Biochemist: A tryptophan in a loop stands out at this site on our target, ribosomal RNA large subunit methyltransferase H from Alphaproteobacteria.

The target sequence is: MRLLIAAVGKLRDAPEAALSADYIERAANAGRQIGFKSVDIVEVEAKPSGDSRGEAGALFRATPDDARKILLDERGAEWTSRQLAEKLARWRDDGLPCATFWIGGADGVSQSVKDNADEKLAFGRQTWPHRLVRVMIAEQVYRALTILCRTPYHRD

The starting 64-residue minibinder is: SSEMVEFFVKRGREDPALRAYFIWMMREVQSDDEEKFSDLKEAFPELSREEIKAAAKEVYEELQ

Predicted structure:
Amino acid sequence: MRLLIAAVGKLRDAPEAALSADYIERAANAGRQIGFKSVDIVEVEAKPSGDSRGEAGALFRATPDDARKILLDERGAEWTSRQLAEKLARWRDDGLPCATFWIGGADGVSQSVKDNADEKLAFGRQTWPHRLVRVMIAEQVYRALTILCRTPYHRD
Amino acid sequence: SSEMVEFFVKRGREDPALRAYFIWMMREVQSDDEEKFSDLKEAFPELSREEIKAAAKEVYEELQ
């Protein structure tokens, strides 16, 4: 199964970009031994920038067919790291080709993105800035894969 | 502010990469960086500027 994070907006030289890339690389290395072919992050933009309909289209175009689509949204469900790991393992075992995590821009996502999501996930009840959400989901994907590998990283 | 401190300290102790990033962020907040203050204010809207700065100092000290 492929894991993809599709995020609206470029972080450029921000420290969050470097940190997210590090977790994605660590996650990709862990995932290959346990049936995850790749872990990647892609940045998408609308033209013009900030157009919510264009951002929705960009997220959809970046998303593989038949992907499980997880929207990162403060009103979503709070998954534990073990629950995320269990879902990824179940989707892998069911033969799902991809799981894609959607991160909206600074102003959030259009209703079409919300309506097309298969799952909605929150990191607590806080509203996190989109670049911190990017760091957090990259770390959580890595953490979930370490649980599946039984690598000593996650503690309950 | 204990919720903010608990979150960043717990996560920063679990991974050296997060620790380094959180130390840097908390230093920026203590130095009145508006972007990093704004990020934390958005996440913890109930906290005052003074409460966020105090929590940032505590996180910084705990992660040293």

Structural biologist: That is target Trp128, and binder Phe7, Phe8, Ala43 and Phe44 gather around it. All the structures and binding outcomes here are computational estimates, and none has been measured.

Biochemist: Binder loop residue Asp15 hydrogen-bonds to target Tyr23 and Tyr153 and forms a salt bridge with Arg26. Would Asp15Ser help or hurt?

Structural biologist: Hurt, by prediction, so the starting design remains the parent. No reliable bound structure emerges to show why.

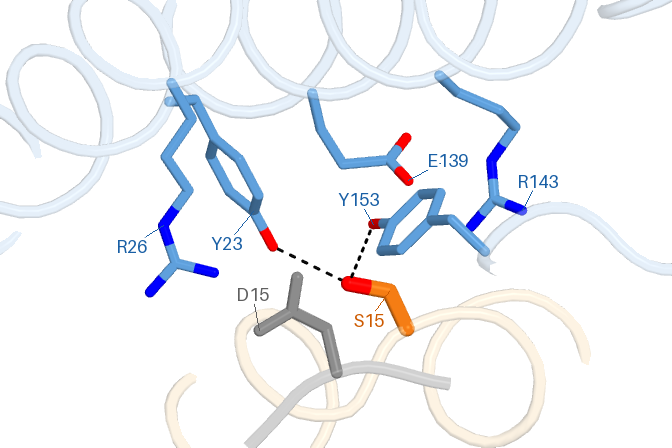
Asp15Ser, with the old side chain gray, the new one orange, and target Tyr23, Arg26 and Tyr153 among the blue residues. Dashes in these pictures mark polar contacts in a single prediction; the description keeps to bonds found in a majority of the models.

Biochemist: Ala17, in binder helix 2, grazes target Leu19, Tyr23 and Arg26. Should Ala17Gly go into affinity maturation?

Structural biologist: Yes; it is predicted to boost binding, and becomes the parent. The backbones of binder Glu14 and Leu18 gain hydrogen bonds to target Arg143 and Tyr23 respectively, although binder Arg11, Glu14 and Glu35 lose salt bridges. Removing the methyl may let the backbone settle closer.

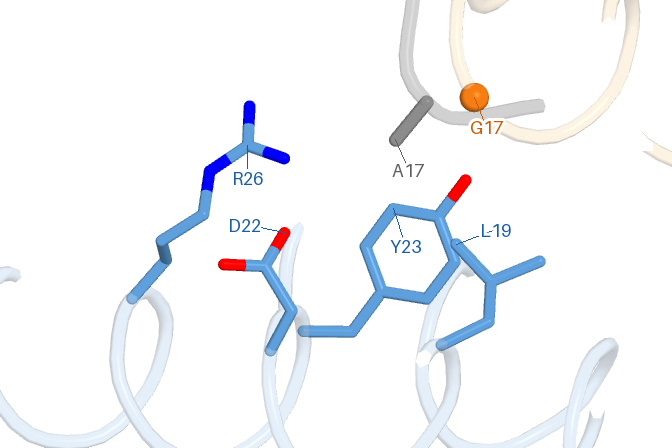
Ala17Gly beside target Leu19, Asp22, Tyr23 and Arg26.

Biochemist: Binder Phe7 rests on target Trp128 and Met136, Lys36 pairs with target Glu16, and Phe44 lies against target Gln126 and Trp128. Verdict on Phe7Trp, Lys36Tyr and Phe44Ser?

Structural biologist: Strongly detrimental, as modelled. Trp7 adds contact with target Leu132 and Tyr36 hydrogen-bonds to target Glu16, but Ser44 leaves the target tryptophan. Losing that aromatic packing and the lysine's salt bridge may outweigh the gains.

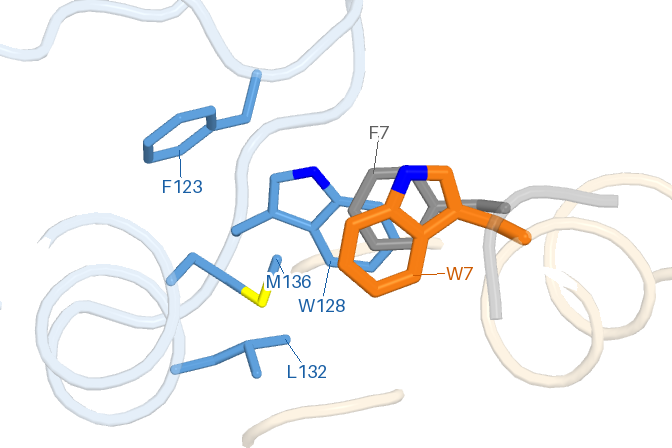
Phe7Trp among target Phe123, Trp128, Leu132 and Met136.

Biochemist: Binder Glu14 bonds through its backbone to target Arg143, while Glu35 and Ala43 in helix 3 contact target Arg131 and Trp128 respectively. Is the Glu14Asp, Glu35Trp, Ala43Asn design an improvement?

Structural biologist: No, a large predicted regression, with no dependable docking. A bulky indole or a polar amide may fit poorly there, but the effects can't be separated.

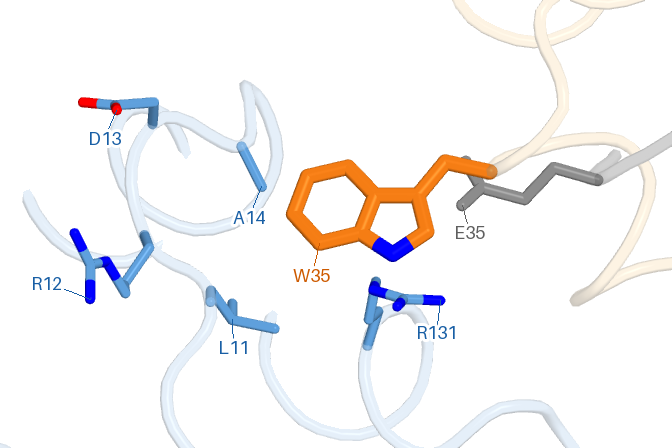
Glu35Trp near target Arg12, Asp13 and Arg131.

Biochemist: Binder Phe8 touches target Trp128, Leu18 sits against target Tyr23 and Glu139, and Glu42 skims target Ala106, Thr127 and Pro129. Would Phe8Tyr, Leu18Ile and Glu42Pro help or hurt?

Structural biologist: Hurt badly, the prediction says, and the binder's placement becomes uncertain. Proline could disrupt helix 3, though either other mutation might contribute.

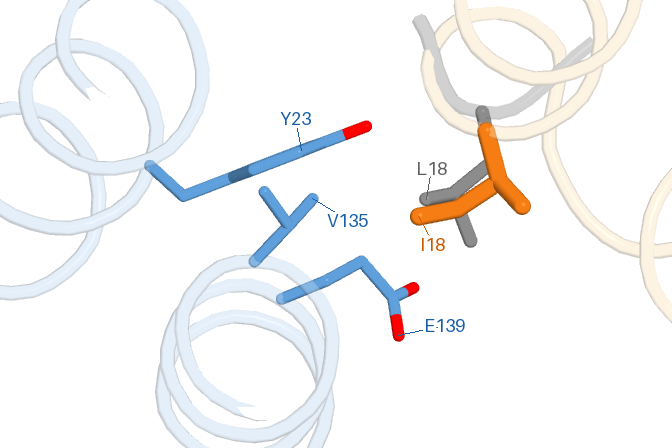
Leu18Ile beside target Tyr23, Val135 and Glu139.

Biochemist: Binder Asp39 contacts target Pro129 and pairs with Arg131, while Glu14 and Glu35 meet their target arginines. Should Glu14Gln, Glu35Gln and Asp39Asn go forward?

Structural biologist: No; they are expected to undermine binding severely, and no convincing complex forms. Each removes a negative charge near an arginine, and the salt bridge from position 39 is one plausible loss.

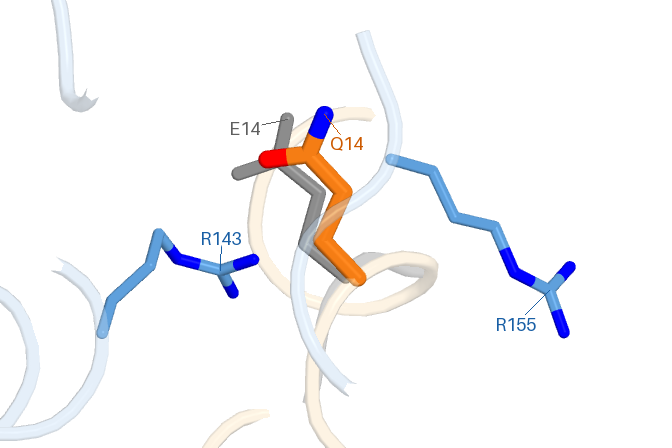
Glu14Gln near target Arg143 and Arg155.

Biochemist: Verdict on Glu14Gln, Asp33Ser, Ser38Ala and Glu42Gln? In the parent, Glu14 has its backbone bond, Asp33 and Ser38 make no lasting target contact, and Glu42 only skims the surface.

Structural biologist: Beneficial in the prediction, so all four enter the parent. Gln14 keeps the backbone bond, while Gln42 hydrogen-bonds to the backbone of target Thr127 and leans on Pro129. That new hold may explain the gain, though it isn't tested alone.

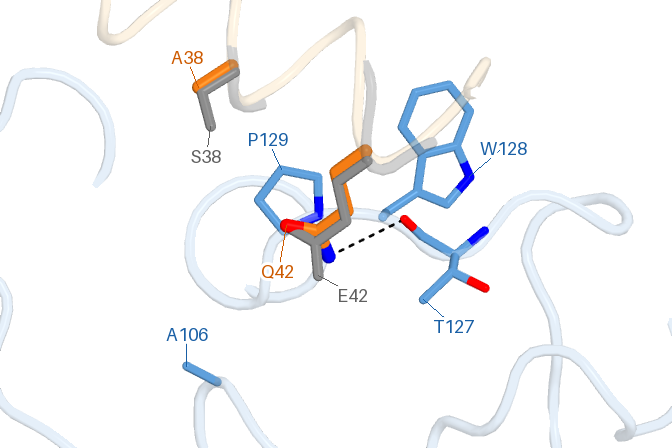
Glu42Gln and Ser38Ala with target Thr127, Trp128 and Pro129.

Biochemist: Binder Glu3 hydrogen-bonds to target Gln126, Phe8 meets target Trp128, and Gln14 and Gln42 make the bonds just described. Do Glu3Asn, Phe8Val, Gln14Asp and Gln42Tyr improve binding?

Structural biologist: No, computed binding falls sharply. Tyr42 lies along target residues 127 to 129 without the hydrogen bond, and Asn3 and Val8 lose steady contact, probably being too short to reach.

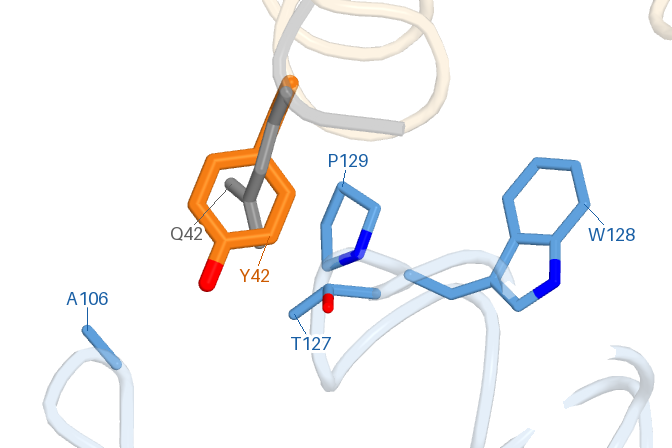
Gln42Tyr beside target Thr127, Trp128 and Pro129.

Biochemist: Binder Gly17 brushes target Leu19 and Tyr23, Lys36 pairs with target Glu16, and Phe44 covers target Gln126 and Trp128. Would Gly17Ile, Lys36Phe and Phe44Ser help or hurt?

Structural biologist: They are predicted to hurt greatly. Without a trustworthy complex, I can only suspect crowding at 17, lost charge pairing at 36 or lost packing at 44.

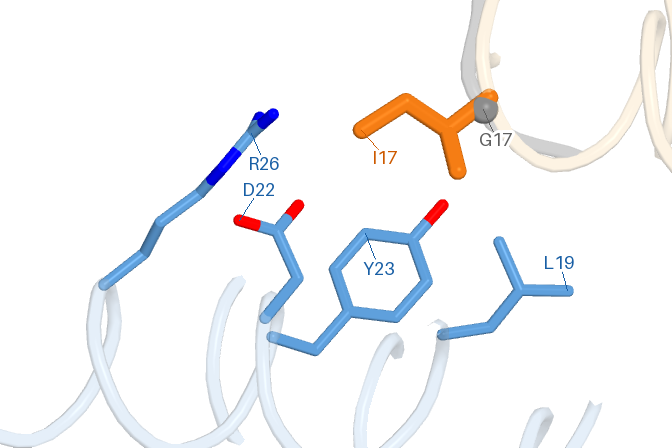
Gly17Ile facing target Leu19, Asp22, Tyr23 and Arg26.

Biochemist: Should Gln14Asp, Asp15Phe and Phe44Gln go into maturation? The parent's residues engage, in order, target Arg143, Tyr23 with Tyr153, and Gln126 with Trp128.

Structural biologist: No; modelled binding is far weaker. Phe15 trades the tyrosine hydrogen bonds for contact with target Glu139, Gln140 and Arg143, and Gln44 loses target Trp128. A ring in polar surroundings and an amide replacing aromatic packing both look ill suited.

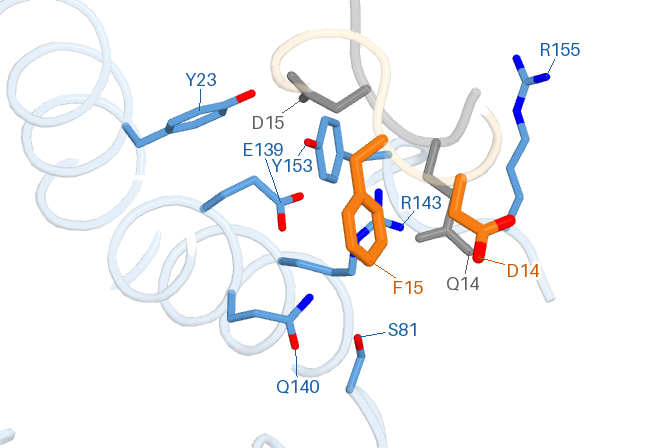
Asp15Phe and Gln14Asp with target Tyr23, Glu139, Gln140, Arg143 and Tyr153.

Biochemist: Phe22, in binder helix 2, only just reaches target Leu132. Verdict on Phe22Leu?

Structural biologist: Highly detrimental, by prediction. Leu22 makes no stable contact, and binder Leu18 loses its packing against target Tyr23. Those small changes hardly explain the drop; perhaps the ring supports the binder's own fold.

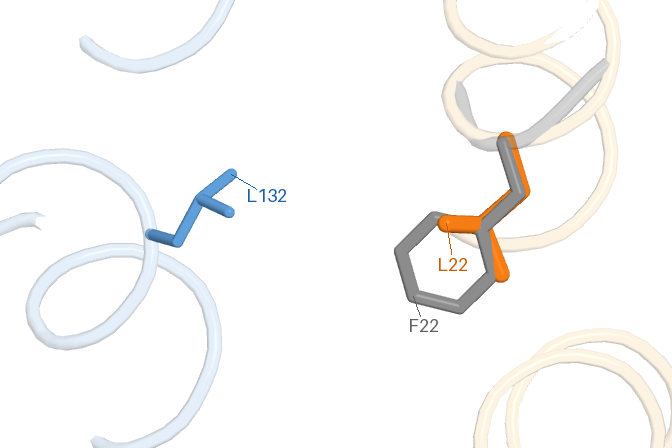
Phe22Leu near target Leu132.

Biochemist: Binder Leu18 contacts target Tyr23 and Glu139, Glu35 now grazes target Arg131, and Phe44 still meets target Gln126 and Trp128. Is Leu18Ala with Glu35Lys and Phe44Leu an improvement?

Structural biologist: No, a steep computed regression, with no clear binding arrangement. Smaller hydrophobic side chains could leave gaps, and lysine could repel the arginine.

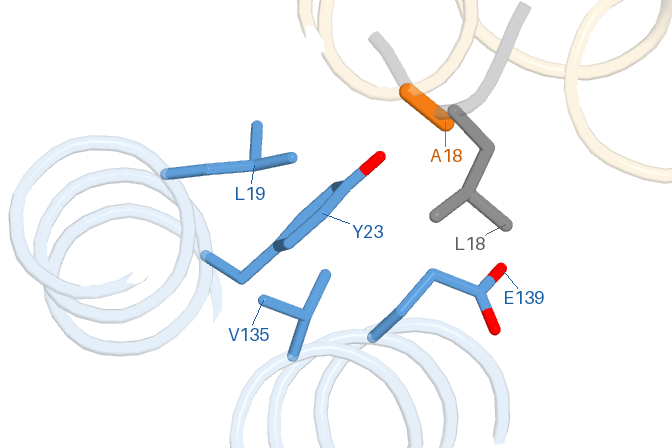
Leu18Ala with target Leu19, Tyr23, Val135 and Glu139.

Biochemist: Would Gly17Met, Glu35Gln and Phe37Ile help or hurt? Binder Gly17 and Glu35 touch the target lightly, and Phe37 has no consistent contact.

Structural biologist: Hurt considerably, as modelled, even though Met17 now presses against target Leu19, Asp22, Tyr23 and Arg26. The contacts don't explain it. Methionine might hold the helices apart, or replacing Phe37 might disturb the binder's fold.

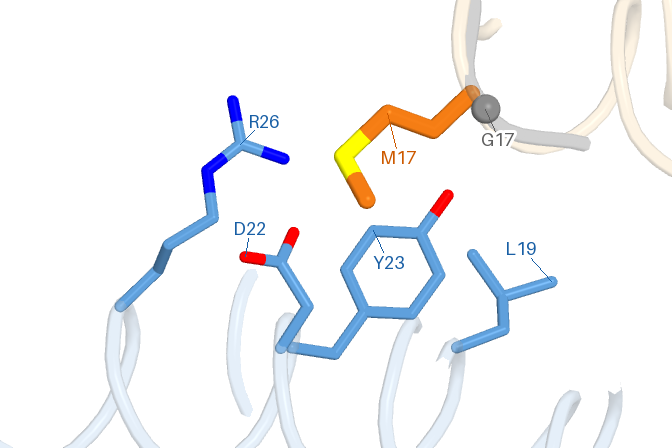
Gly17Met against target Leu19, Asp22, Tyr23 and Arg26.

Biochemist: Binder Asp15 bonds to both target tyrosines but now sits near negatively charged target Glu139. Glu35 grazes target Arg131, and Asp39 rests on target Pro129, near Glu16. Should Asp15Ser, Glu35Gln and Asp39Glu go forward?

Structural biologist: Yes; predicted binding improves, making this the parent. Ser15 keeps the hydrogen bonds to target Tyr23 and Tyr153 without the repulsion, and the longer Glu39 forms a salt bridge with target Arg131. Either could help. Asp15Ser alone fares worse in the starting design, perhaps because aspartate there still pairs with target Arg26.

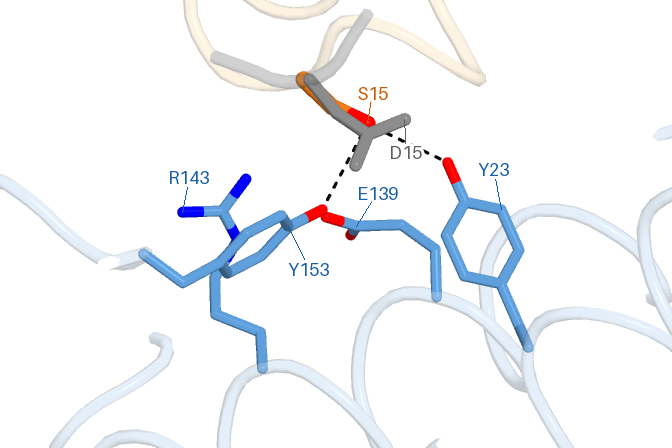
Asp15Ser among target Tyr23, Glu139, Arg143 and Tyr153.

Biochemist: Binder Gly17 brushes target Leu19 and Tyr23, Met25 skims target Leu132, and Phe44 lies on target Gln126 and Trp128. Verdict on Gly17Leu, Met25Leu and Phe44Tyr?

Structural biologist: Very detrimental in the prediction, with no reliable placement. Bulk at 17 is again a suspect, though it comes with other mutations.

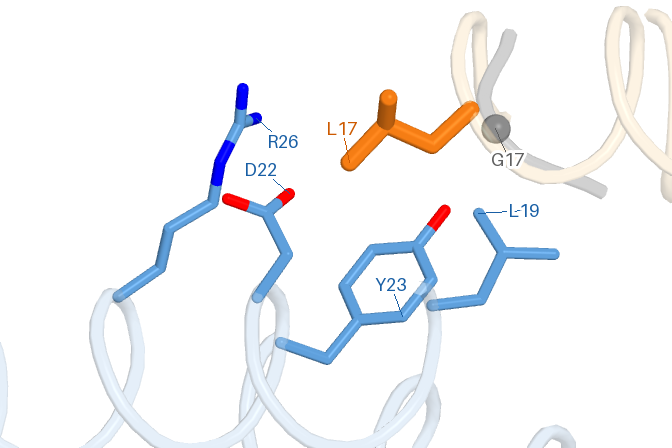
Gly17Leu beside target Leu19, Asp22, Tyr23 and Arg26.

Biochemist: Do Ser15Asp, Gly17Met, Ala20Glu and Glu39Asp improve on the parent? There, Ser15 bonds to the target tyrosines, Gly17 makes light contact, Ala20 makes none steadily, and Glu39 pairs with target Arg131.

Structural biologist: No, expected binding is much worse. Asp15 and Asp39 keep those bonds and Met17 adds packing, but binder Gln14 loses its backbone bond to target Arg143. Methionine may hinder close approach, though the blame can't be assigned to it alone.

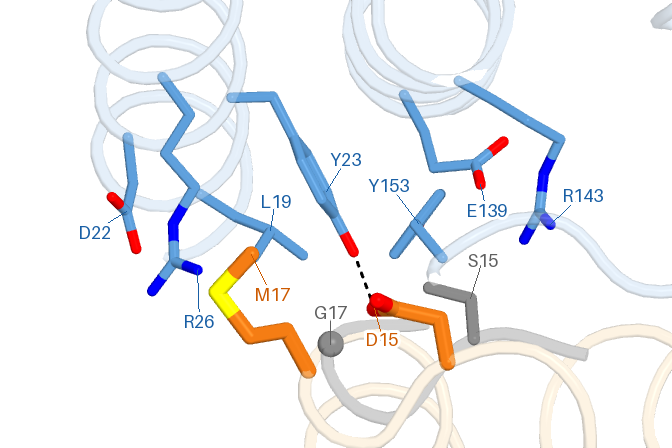
Ser15Asp and Gly17Met with target Leu19, Tyr23, Arg26, Arg143 and Tyr153.

Biochemist: Which design is best overall?

Structural biologist: The one carrying Glu14Gln, Asp15Ser, Ala17Gly, Asp33Ser, Glu35Gln, Ser38Ala, Asp39Glu and Glu42Gln. It is predicted to bind far better than the start, with a confidently modelled interface.

Its sequence is: SSEMVEFFVKRGRQSPGLRAYFIWMMREVQSDSEQKFAELKQAFPELSREEIKAAAKEVYEELQ

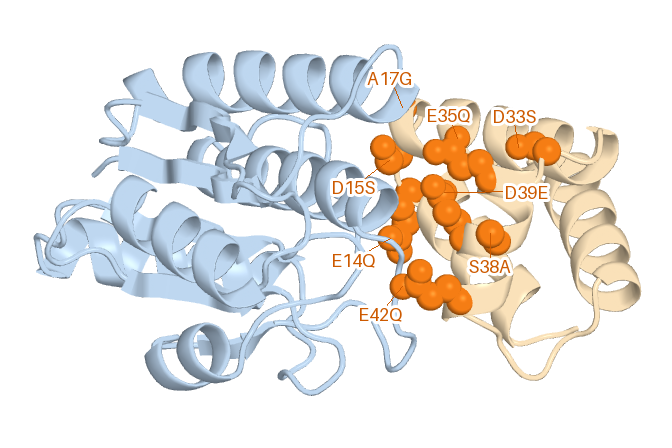
The final complex, with the target pale blue, the binder pale orange and side chains that differ from the start as orange spheres.

Biochemist: So what does this target want from a binder?

Structural biologist: The predictions favor a hydrophobic cluster of binder Phe7, Phe8, Ala43 and Phe44 around target Trp128. Along helix 2, they favor keeping Leu18 against target Glu139, and Phe22 despite its slight contact. Binder Tyr21 spans target Glu16, Leu19, Leu132 and Val135, and binder Trp24 covers target Pro15, though neither is varied.

They also favor glycine at 17, with nearby backbone bonds to target Tyr23 and Arg143, and a small hydrogen-bonding side chain at 15 for the target tyrosines. In helix 3, the favored combination offers Lys36 to target Glu16, Glu39 to target Arg131, and Gln42 to the backbone of target Thr127.

Designs with bulk at 17, a ring at 15, no charge at 36 or 39, or a replacement for Phe8, Leu18 or Phe44 all fare poorly in the predictions. Those mutations always come with others, so avoiding them is a precaution rather than a proven rule.